# Editing a minibinder against a UBL3-like protein

The target is a UBL3-like ubiquitin domain-containing protein from Peronosporaceae.

Target sequence: MAATKVDDDVQLKFLFANQDGVHLQLSFPKTATVSQVKTQLMRSWPQNVPPAEEAKAVRLICMGRGILQDAQTVGSAVPTFDTHPTPVNISVNHSVQPAARGTRALLRKVRRMVGS

Starting binder sequence: NPPKLDLKFSFDVKGYPEEDIKEAAKIFRKHFSKYGKLSSTITKDGKLNISAKFKKDMSYEEQYEKASYIIAYFYIAFVDN

Predicted starting complex, target first:
Amino acid sequence: MAATKVDDDVQLKFLFANQDGVHLQLSFPKTATVSQVKTQLMRSWPQNVPPAEEAKAVRLICMGRGILQDAQTVGSAVPTFDTHPTPVNISVNHSVQPAARGTRALLRKVRRMVGS
Amino acid sequence: NPPKLDLKFSFDVKGYPEEDIKEAAKIFRKHFSKYGKLSSTITKDGKLNISAKFKKDMSYEEQYEKASYIIAYFYIAFVDN
Repeated sequence: MAATKVDDDVQLKFLFANQDGVHLQLSFPKTATVSQVKTQLMRSWPQNVPPAEEAKAVRLICMGRGILQDAQTVGSAVPTFDTHPTPVNISVNHSVQPAARGTRALLRKVRRMVGS
Repeated sequence: NPPKLDLKFSFDVKGYPEEDIKEAAKIFRKHFSKYGKLSSTITKDGKLNISAKFKKDMSYEEQYEKASYIIAYFYIAFVDN
């Protein structure tokens, strides 16, 4: 008996950190890896959002699951819902940048996150 | 009224000055105030506890989406590398 929501794809709604109102919805087969999700996301990246230099710099964060690991499949990594796509937050890791932000680095980061 | 999402989560914030943690939480509380009320406490063992109550007329889908946004902001700020 087929389920009422039988599709081969999982709908992900990507939410960009510090960019309220900017989102992107893509679909992926359940067998797609998180690494493949990141690659496709790089190809579809919104023009108004500063791009990651490479897919490895992209962190995907899912409520209740934390940071998704590249080797996981979408079907195993995220919950799915009948009524809406699964929200996935995007953070770009710029850790290659100099760490010479001494005192108050947390506040500088937080202010940038809400100010931009 | 739509069903209410009960948002509660915690992060380990050892290694940050307490005054900076408090200011960071205050900044996020203001940023997300348009969606509801966000509360924070710092425990003696170095955890930051966050809870939120969303506005009464938000659909559950909206609450879930904003909850995921709130968690991600705190995670990026306190846990991200």

All structures and outcomes here come from computation, with no experimental measurement behind them.

## The binder's second helix and the target's strands

The first candidate, Y69F, scores level with the starting design. Tyr69, on the binder's second helix, lies against the target's Leu15 and Asp20. Phenylalanine keeps the ring but lacks the hydroxyl, and it retains only the Leu15 contact. Neither the hydroxyl nor the touch on Asp20 seems to count for much. The starting design remains the parent sequence, the best design so far and the one that receives the next edit.

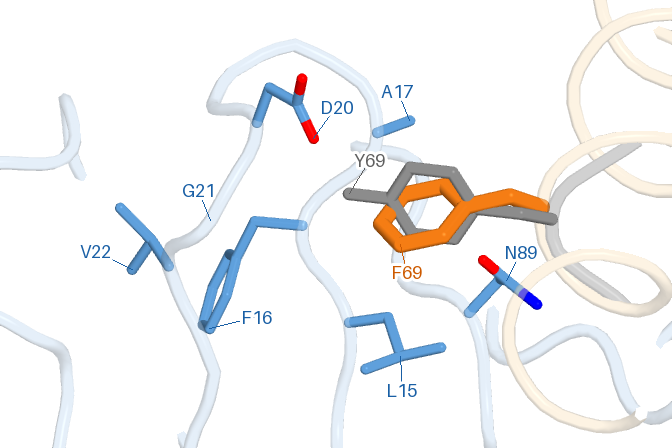
Y69F, with the old side chain in gray, the new one in orange, and target residues including Leu15, Asp20 and Asn89 in blue. Here and below, any dashes link polar atoms that lie close in one sampled model; the text counts only contacts that most of the models share.

Two positions along, I71V scores above the parent sequence and is carried forward. Isoleucine and valine both rest against Met63 in a target loop, so the contacts do not explain the gain. One possibility is that valine, shorter by a carbon, sits more comfortably beside the methionine.

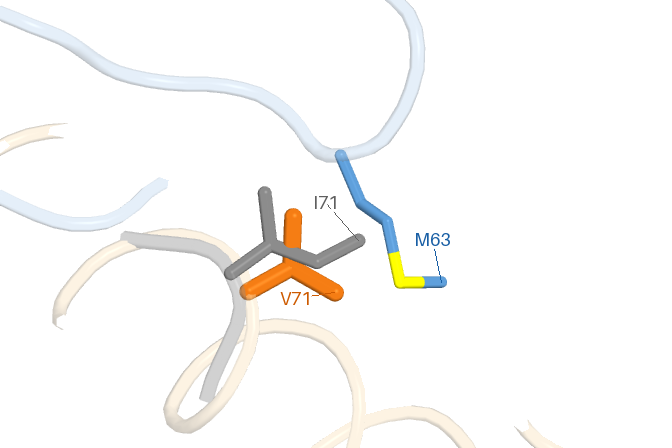
I71V beside the target's Met63.

E65K reverses a charge on the same helix and scores below the parent sequence. The binder's Glu65 forms a salt bridge with the target's Lys13 and leans on its Leu15. Lysine gives up both and brings a positive charge close to Lys13, so repulsion is a likely cause. Elsewhere, the binder's Glu19 loses a salt bridge to the target's Arg104, and the binder's Ser68 loses a hydrogen bond to the target's Asn89.

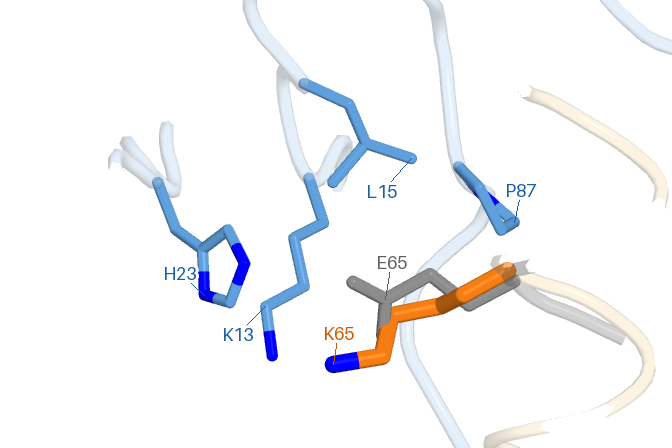
E65K with target residues Lys13, Leu15, His23 and Pro87.

The combination E65W/Y69T/V71F scores above the parent sequence and replaces it. Trp65 trades the salt bridge for a broad contact with the target's Lys13, Leu15 and Pro87. Thr69 only grazes the target's Leu15 and Asn89, where tyrosine lay against Leu15. Phe71 reaches the target's Ile61 and Cys62 as well as Met63, which was valine's only partner.

Around these edits, the binder's Phe9 and Ser68 gain contacts with the target's Met63 and Pro87, respectively, while the binder's Glu19 loses its salt bridge. Wider hydrophobic coverage may account for the gain, but this candidate alone cannot say which edit is responsible.

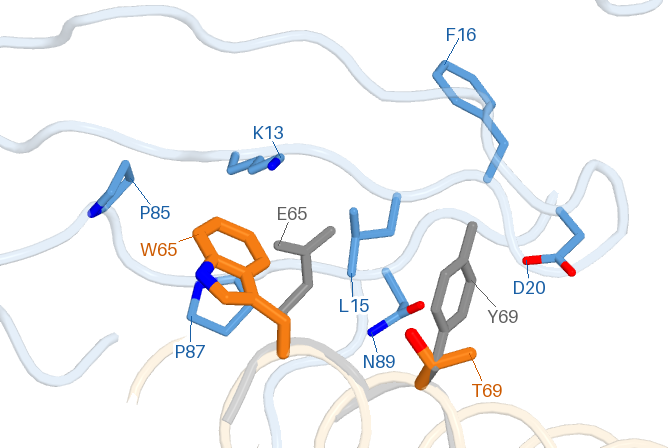
The E65W and Y69T edits, with target residues including Lys13, Leu15, Pro87 and Asn89.

## The binder's tail and the patch around target Met63

With D80W, in the loop after the second helix, the score is essentially unchanged, and the edit is left behind. The binder's Asp80 touches the target's Arg59 and Ile67, pairs its charge with Arg59 and has a backbone hydrogen bond to the target's Lys109. Tryptophan keeps only a faint contact with Lys109. The contacts do not explain why losing so much costs so little.

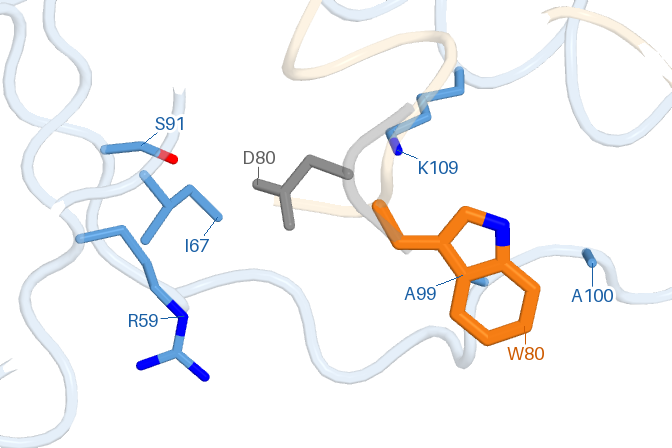
D80W among target residues including Arg59, Ile67 and Lys109.

F71L scores far below the parent sequence. Leucine still meets the target's Met63 but no longer reaches Ile61 or Cys62 on the adjoining strand. Both side chains are hydrophobic, which suggests that this patch responds to the reach and flat shape of the ring as well as to its greasiness.

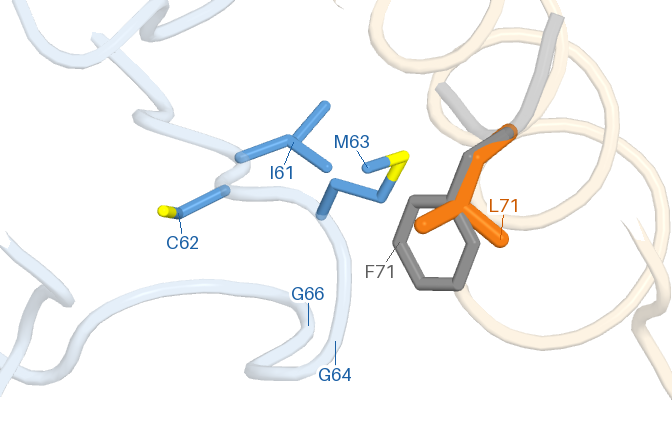
F71L against the target's Ile61, Cys62, Met63, Gly64 and Gly66.

One helical turn away, S68N comes in below the parent sequence. The binder's Ser68 sits against the target's Met63 and Pro87 and has both a backbone and a side-chain hydrogen bond to its Asn89. Asparagine exchanges that side-chain bond for one to the backbone of Met63 and keeps the rest. A salt bridge between the binder's Lys34 and the target's Asp20 also disappears. The larger amide may fit poorly here despite finding a new partner.

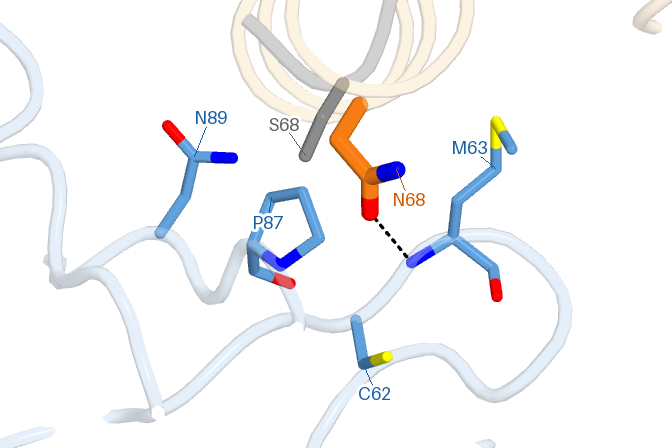
S68N with the target's Cys62, Met63, Pro87 and Asn89.

Returning valine to position 71 with F71V scores below the parent sequence. The side chain's footprint shrinks from the target's Ile61, Cys62 and Met63 to Met63 alone, and the binder's Phe9 loses its own contact with that methionine. Because this candidate undoes just one part of the triple edit, it shows that Phe71 contributes to the score in this setting.

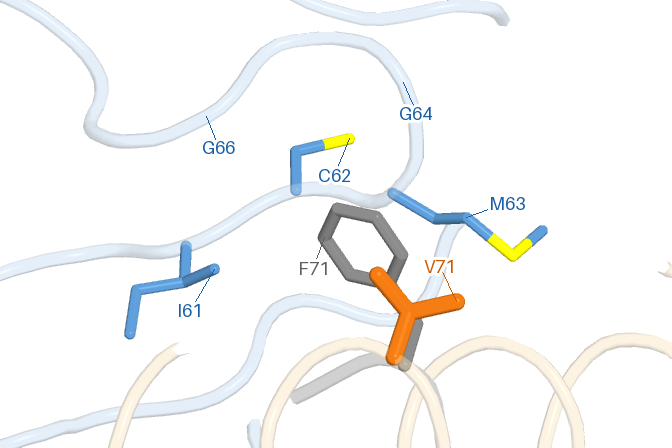
F71V near target residues including Ile61, Cys62 and Met63.

## Between the target's strands and its C-terminal helix

I76V scores on a par with the parent sequence, which stays as it is. The binder's Ile76 spans two parts of the target, touching Ile61 and Ser91 on the strands and Met113 on the helix. Valine drops the strand contacts but keeps Met113 and a backbone hydrogen bond to the target's Lys109. Those remaining interactions appear to be enough at this position.

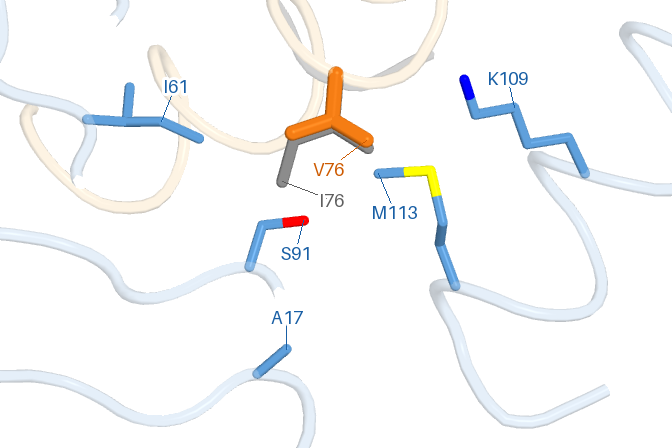
I76V surrounded by target residues including Ile61, Ser91, Lys109 and Met113.

The Y73F candidate roughly ties with the parent sequence and is not kept. Either ring lies against the target's Met113 and Val114, and phenylalanine also reaches its Ala17. Meanwhile, the binder's Ile27 gains a contact with the target's Arg111, and the binder's Trp65 loses one with the target's Leu15. Against such nonpolar partners, the tyrosine hydroxyl looks dispensable.

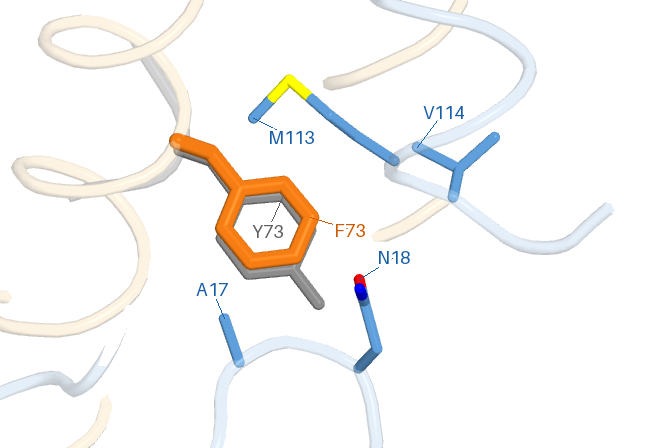
Y73F with target residues Ala17, Asn18, Met113 and Val114.

S68H lands far below the parent sequence. Histidine preserves serine's contacts with the target's Met63 and Pro87 and the backbone hydrogen bond to Asn89, but loses the side-chain bond. Its neighbors suffer too: the binder's Glu61, Tyr64 and Phe71 lose touch with the target's His84, Met63 and Cys62, respectively. Together with the asparagine result, this suggests a tight space where a bulkier side chain disturbs the seating of the helix.

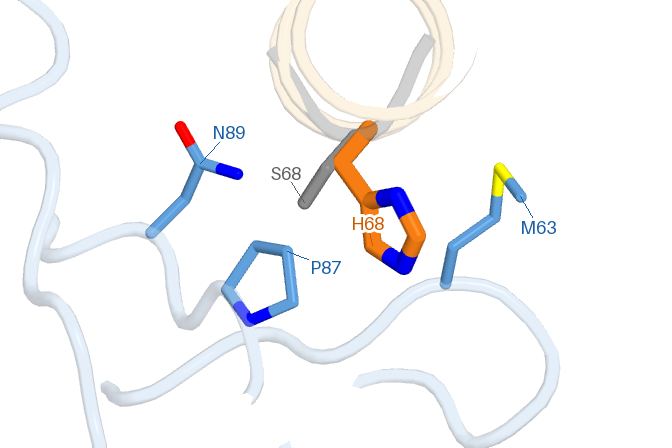
S68H beside the target's Met63, Pro87 and Asn89.

Near the end of the second helix, A77M scores below the parent sequence. Alanine only brushes Leu106, Lys109, Val110 and Met113 on the target's helix, whereas methionine presses against Leu106 and Val110. The binder's Asp20 shifts from the target's Leu107 to a contact and hydrogen bond with its Thr103, and the binder's Tyr16 gains a hydrogen bond to the target's Arg101. The added contacts do not pay off, perhaps because the long side chain nudges the target's helix out of a more favorable position.

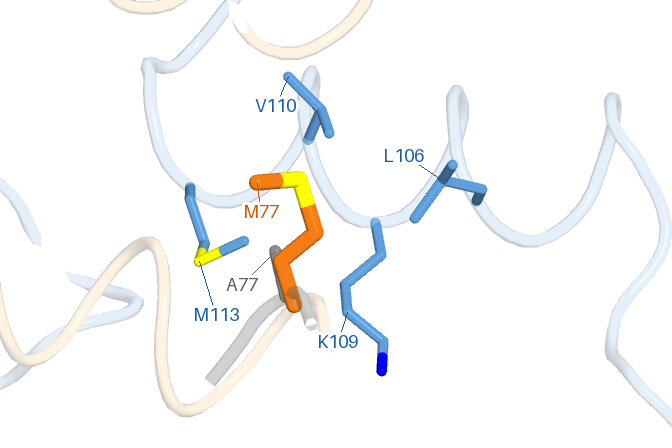
A77M facing the target's Leu106, Lys109, Val110 and Met113.

## The binder's C-terminus and the target's sheet

N81D, at the binder's last residue, leaves the score about where it was, so the parent sequence stands. Asparagine touches the target's Arg101, while aspartate makes only a glancing contact with its Arg59. The new negative charge forms no salt bridge with either arginine, which may be why it brings no benefit.

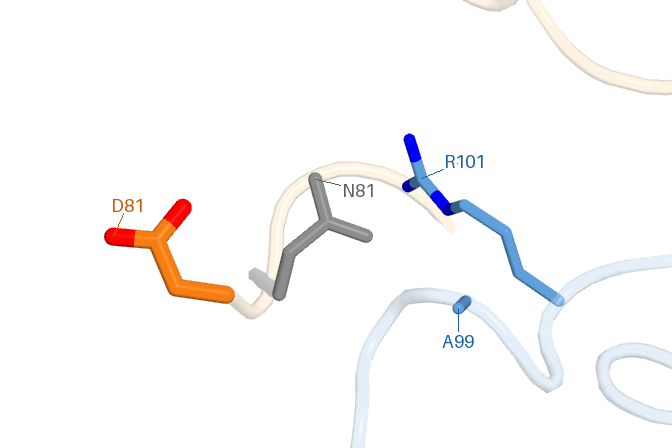
N81D with the target's Ala99 and Arg101.

F71I puts the candidate far below the parent sequence. Isoleucine holds on to the target's Met63 but gives up the ring's contacts with Ile61 and Cys62. The binder's Phe9 and Ala67 also come away from Met63, and its Trp65 from the target's Leu15. Size alone cannot explain this position, since the smaller valine fares better than isoleucine or leucine. A plausible reading is that a flat ring fits the patch, while extra branched bulk crowds it without extending the contact.

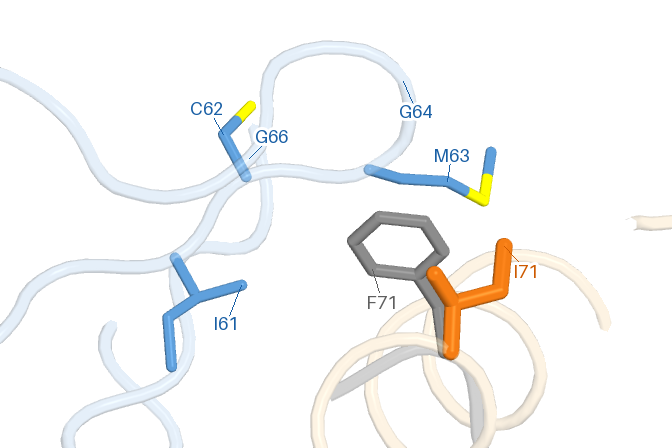
F71I alongside target residues including Ile61, Cys62 and Met63.

W65E restores the starting residue at position 65, scores above the parent sequence and takes its place. Glutamate lacks tryptophan's contact with the target's Pro87, but it touches Lys13 and Leu15 and recovers the salt bridge to Lys13. Since glutamate outscores both tryptophan and lysine, charge pairing is the likely advantage, and the triple edit probably gained in spite of its tryptophan. The binder's Ser68 loses its contact with the target's Met63 and its side-chain hydrogen bond to Asn89, so neither appears essential.

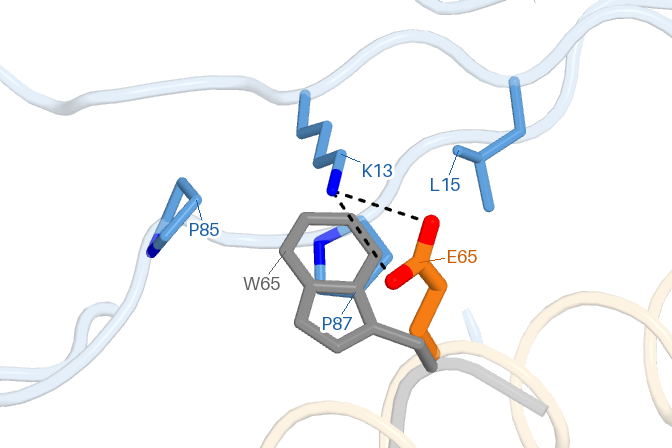
W65E with target residues Lys13, Leu15, Pro85 and Pro87.

## The target's loops at the rim

On the binder's first helix, E19Q scores about the same as the parent sequence and is not adopted. Glu19 has only a marginal contact with the target's Arg104 in this background, and neutral glutamine has no lasting contact with the target. A charge so loosely engaged seems to contribute little.

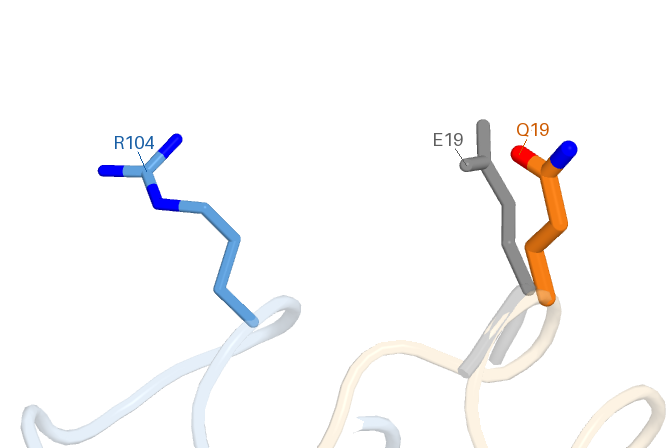
E19Q near the target's Arg104.

Y64F makes no appreciable difference to the score, and the parent sequence keeps its tyrosine. Both rings nestle against the target's Met63, Phe81, His84 and Pro87. The matching contacts suggest that the ring does the work at this second-helix position, with little help from the hydroxyl.

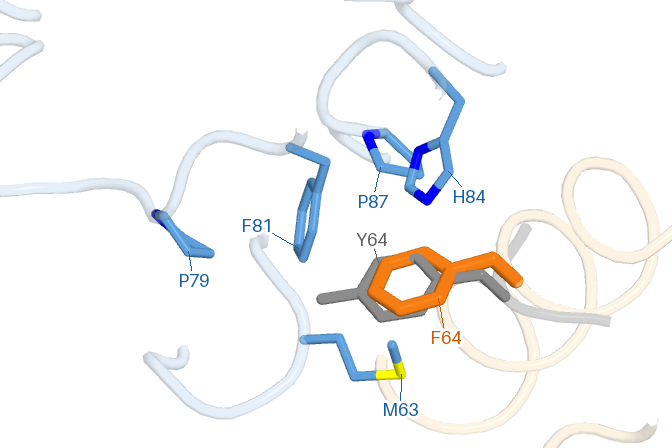
Y64F among the target's Met63, Pro79, Phe81, His84 and Pro87.

Back on the first helix, Y35V comes out even with the parent sequence, which is retained. The binder's Tyr35 just skims the target's Asp20, and valine makes no consistent target contact. The neighboring binder residue Lys34 also loses its salt bridge to that aspartate, so neither the ring nor this charge pair seems important.

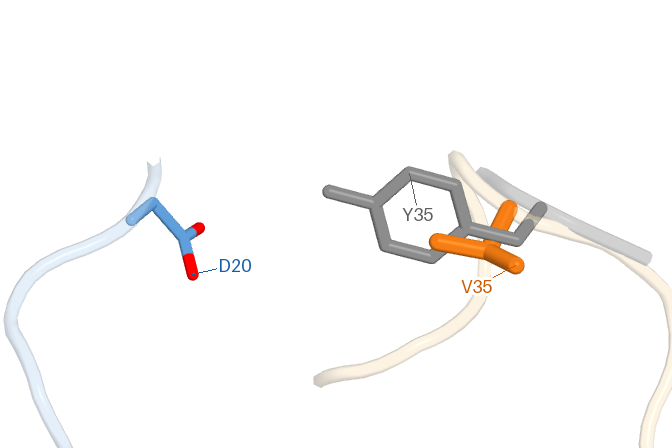
Y35V beside the target's Asp20.

## The interface as a whole

The best design in this ranked series is the W65E candidate. It differs from the starting design only by Y69T/I71F, scores far above it and has a confidently predicted interface. In its model, Phe71 covers the target's Ile61, Cys62, Met63, Gly64 and Gly66, while Thr69 forms a hydrogen bond with the target's Asn89.

Final binder sequence: NPPKLDLKFSFDVKGYPEEDIKEAAKIFRKHFSKYGKLSSTITKDGKLNISAKFKKDMSYEEQYEKASTIFAYFYIAFVDN

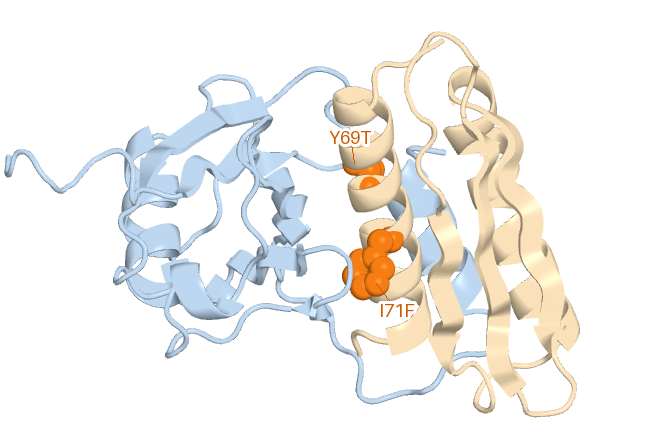
The final complex, with the target in pale blue, the binder in pale orange and the side chains that differ from the start as orange spheres.

The predictions favor a binder whose second helix lies close against the target's strands and Met63 loop. The clearest preferences on that helix are phenylalanine at 71 to cover the hydrophobic patch, glutamate at 65 to pair with the target's Lys13, and a small residue, serine, at 68. Threonine at 69 belongs to the best design, although its effect is never tested alone.

Against the target's C-terminal helix, the predictions favor keeping the small alanine at binder position 77. The binder's Ala24, Ile27 and Phe28 also line that helix with nonpolar side chains, though no candidate varies them. Binder positions 64 and 73 accept tyrosine or phenylalanine, 76 accepts isoleucine or valine, and 19, 35, 80 and 81 each tolerate the one edit tried. The choices to avoid, for the sake of predicted binding, are a positive charge at 65, added bulk at 68 or 77, and a branched aliphatic side chain in place of the ring at 71.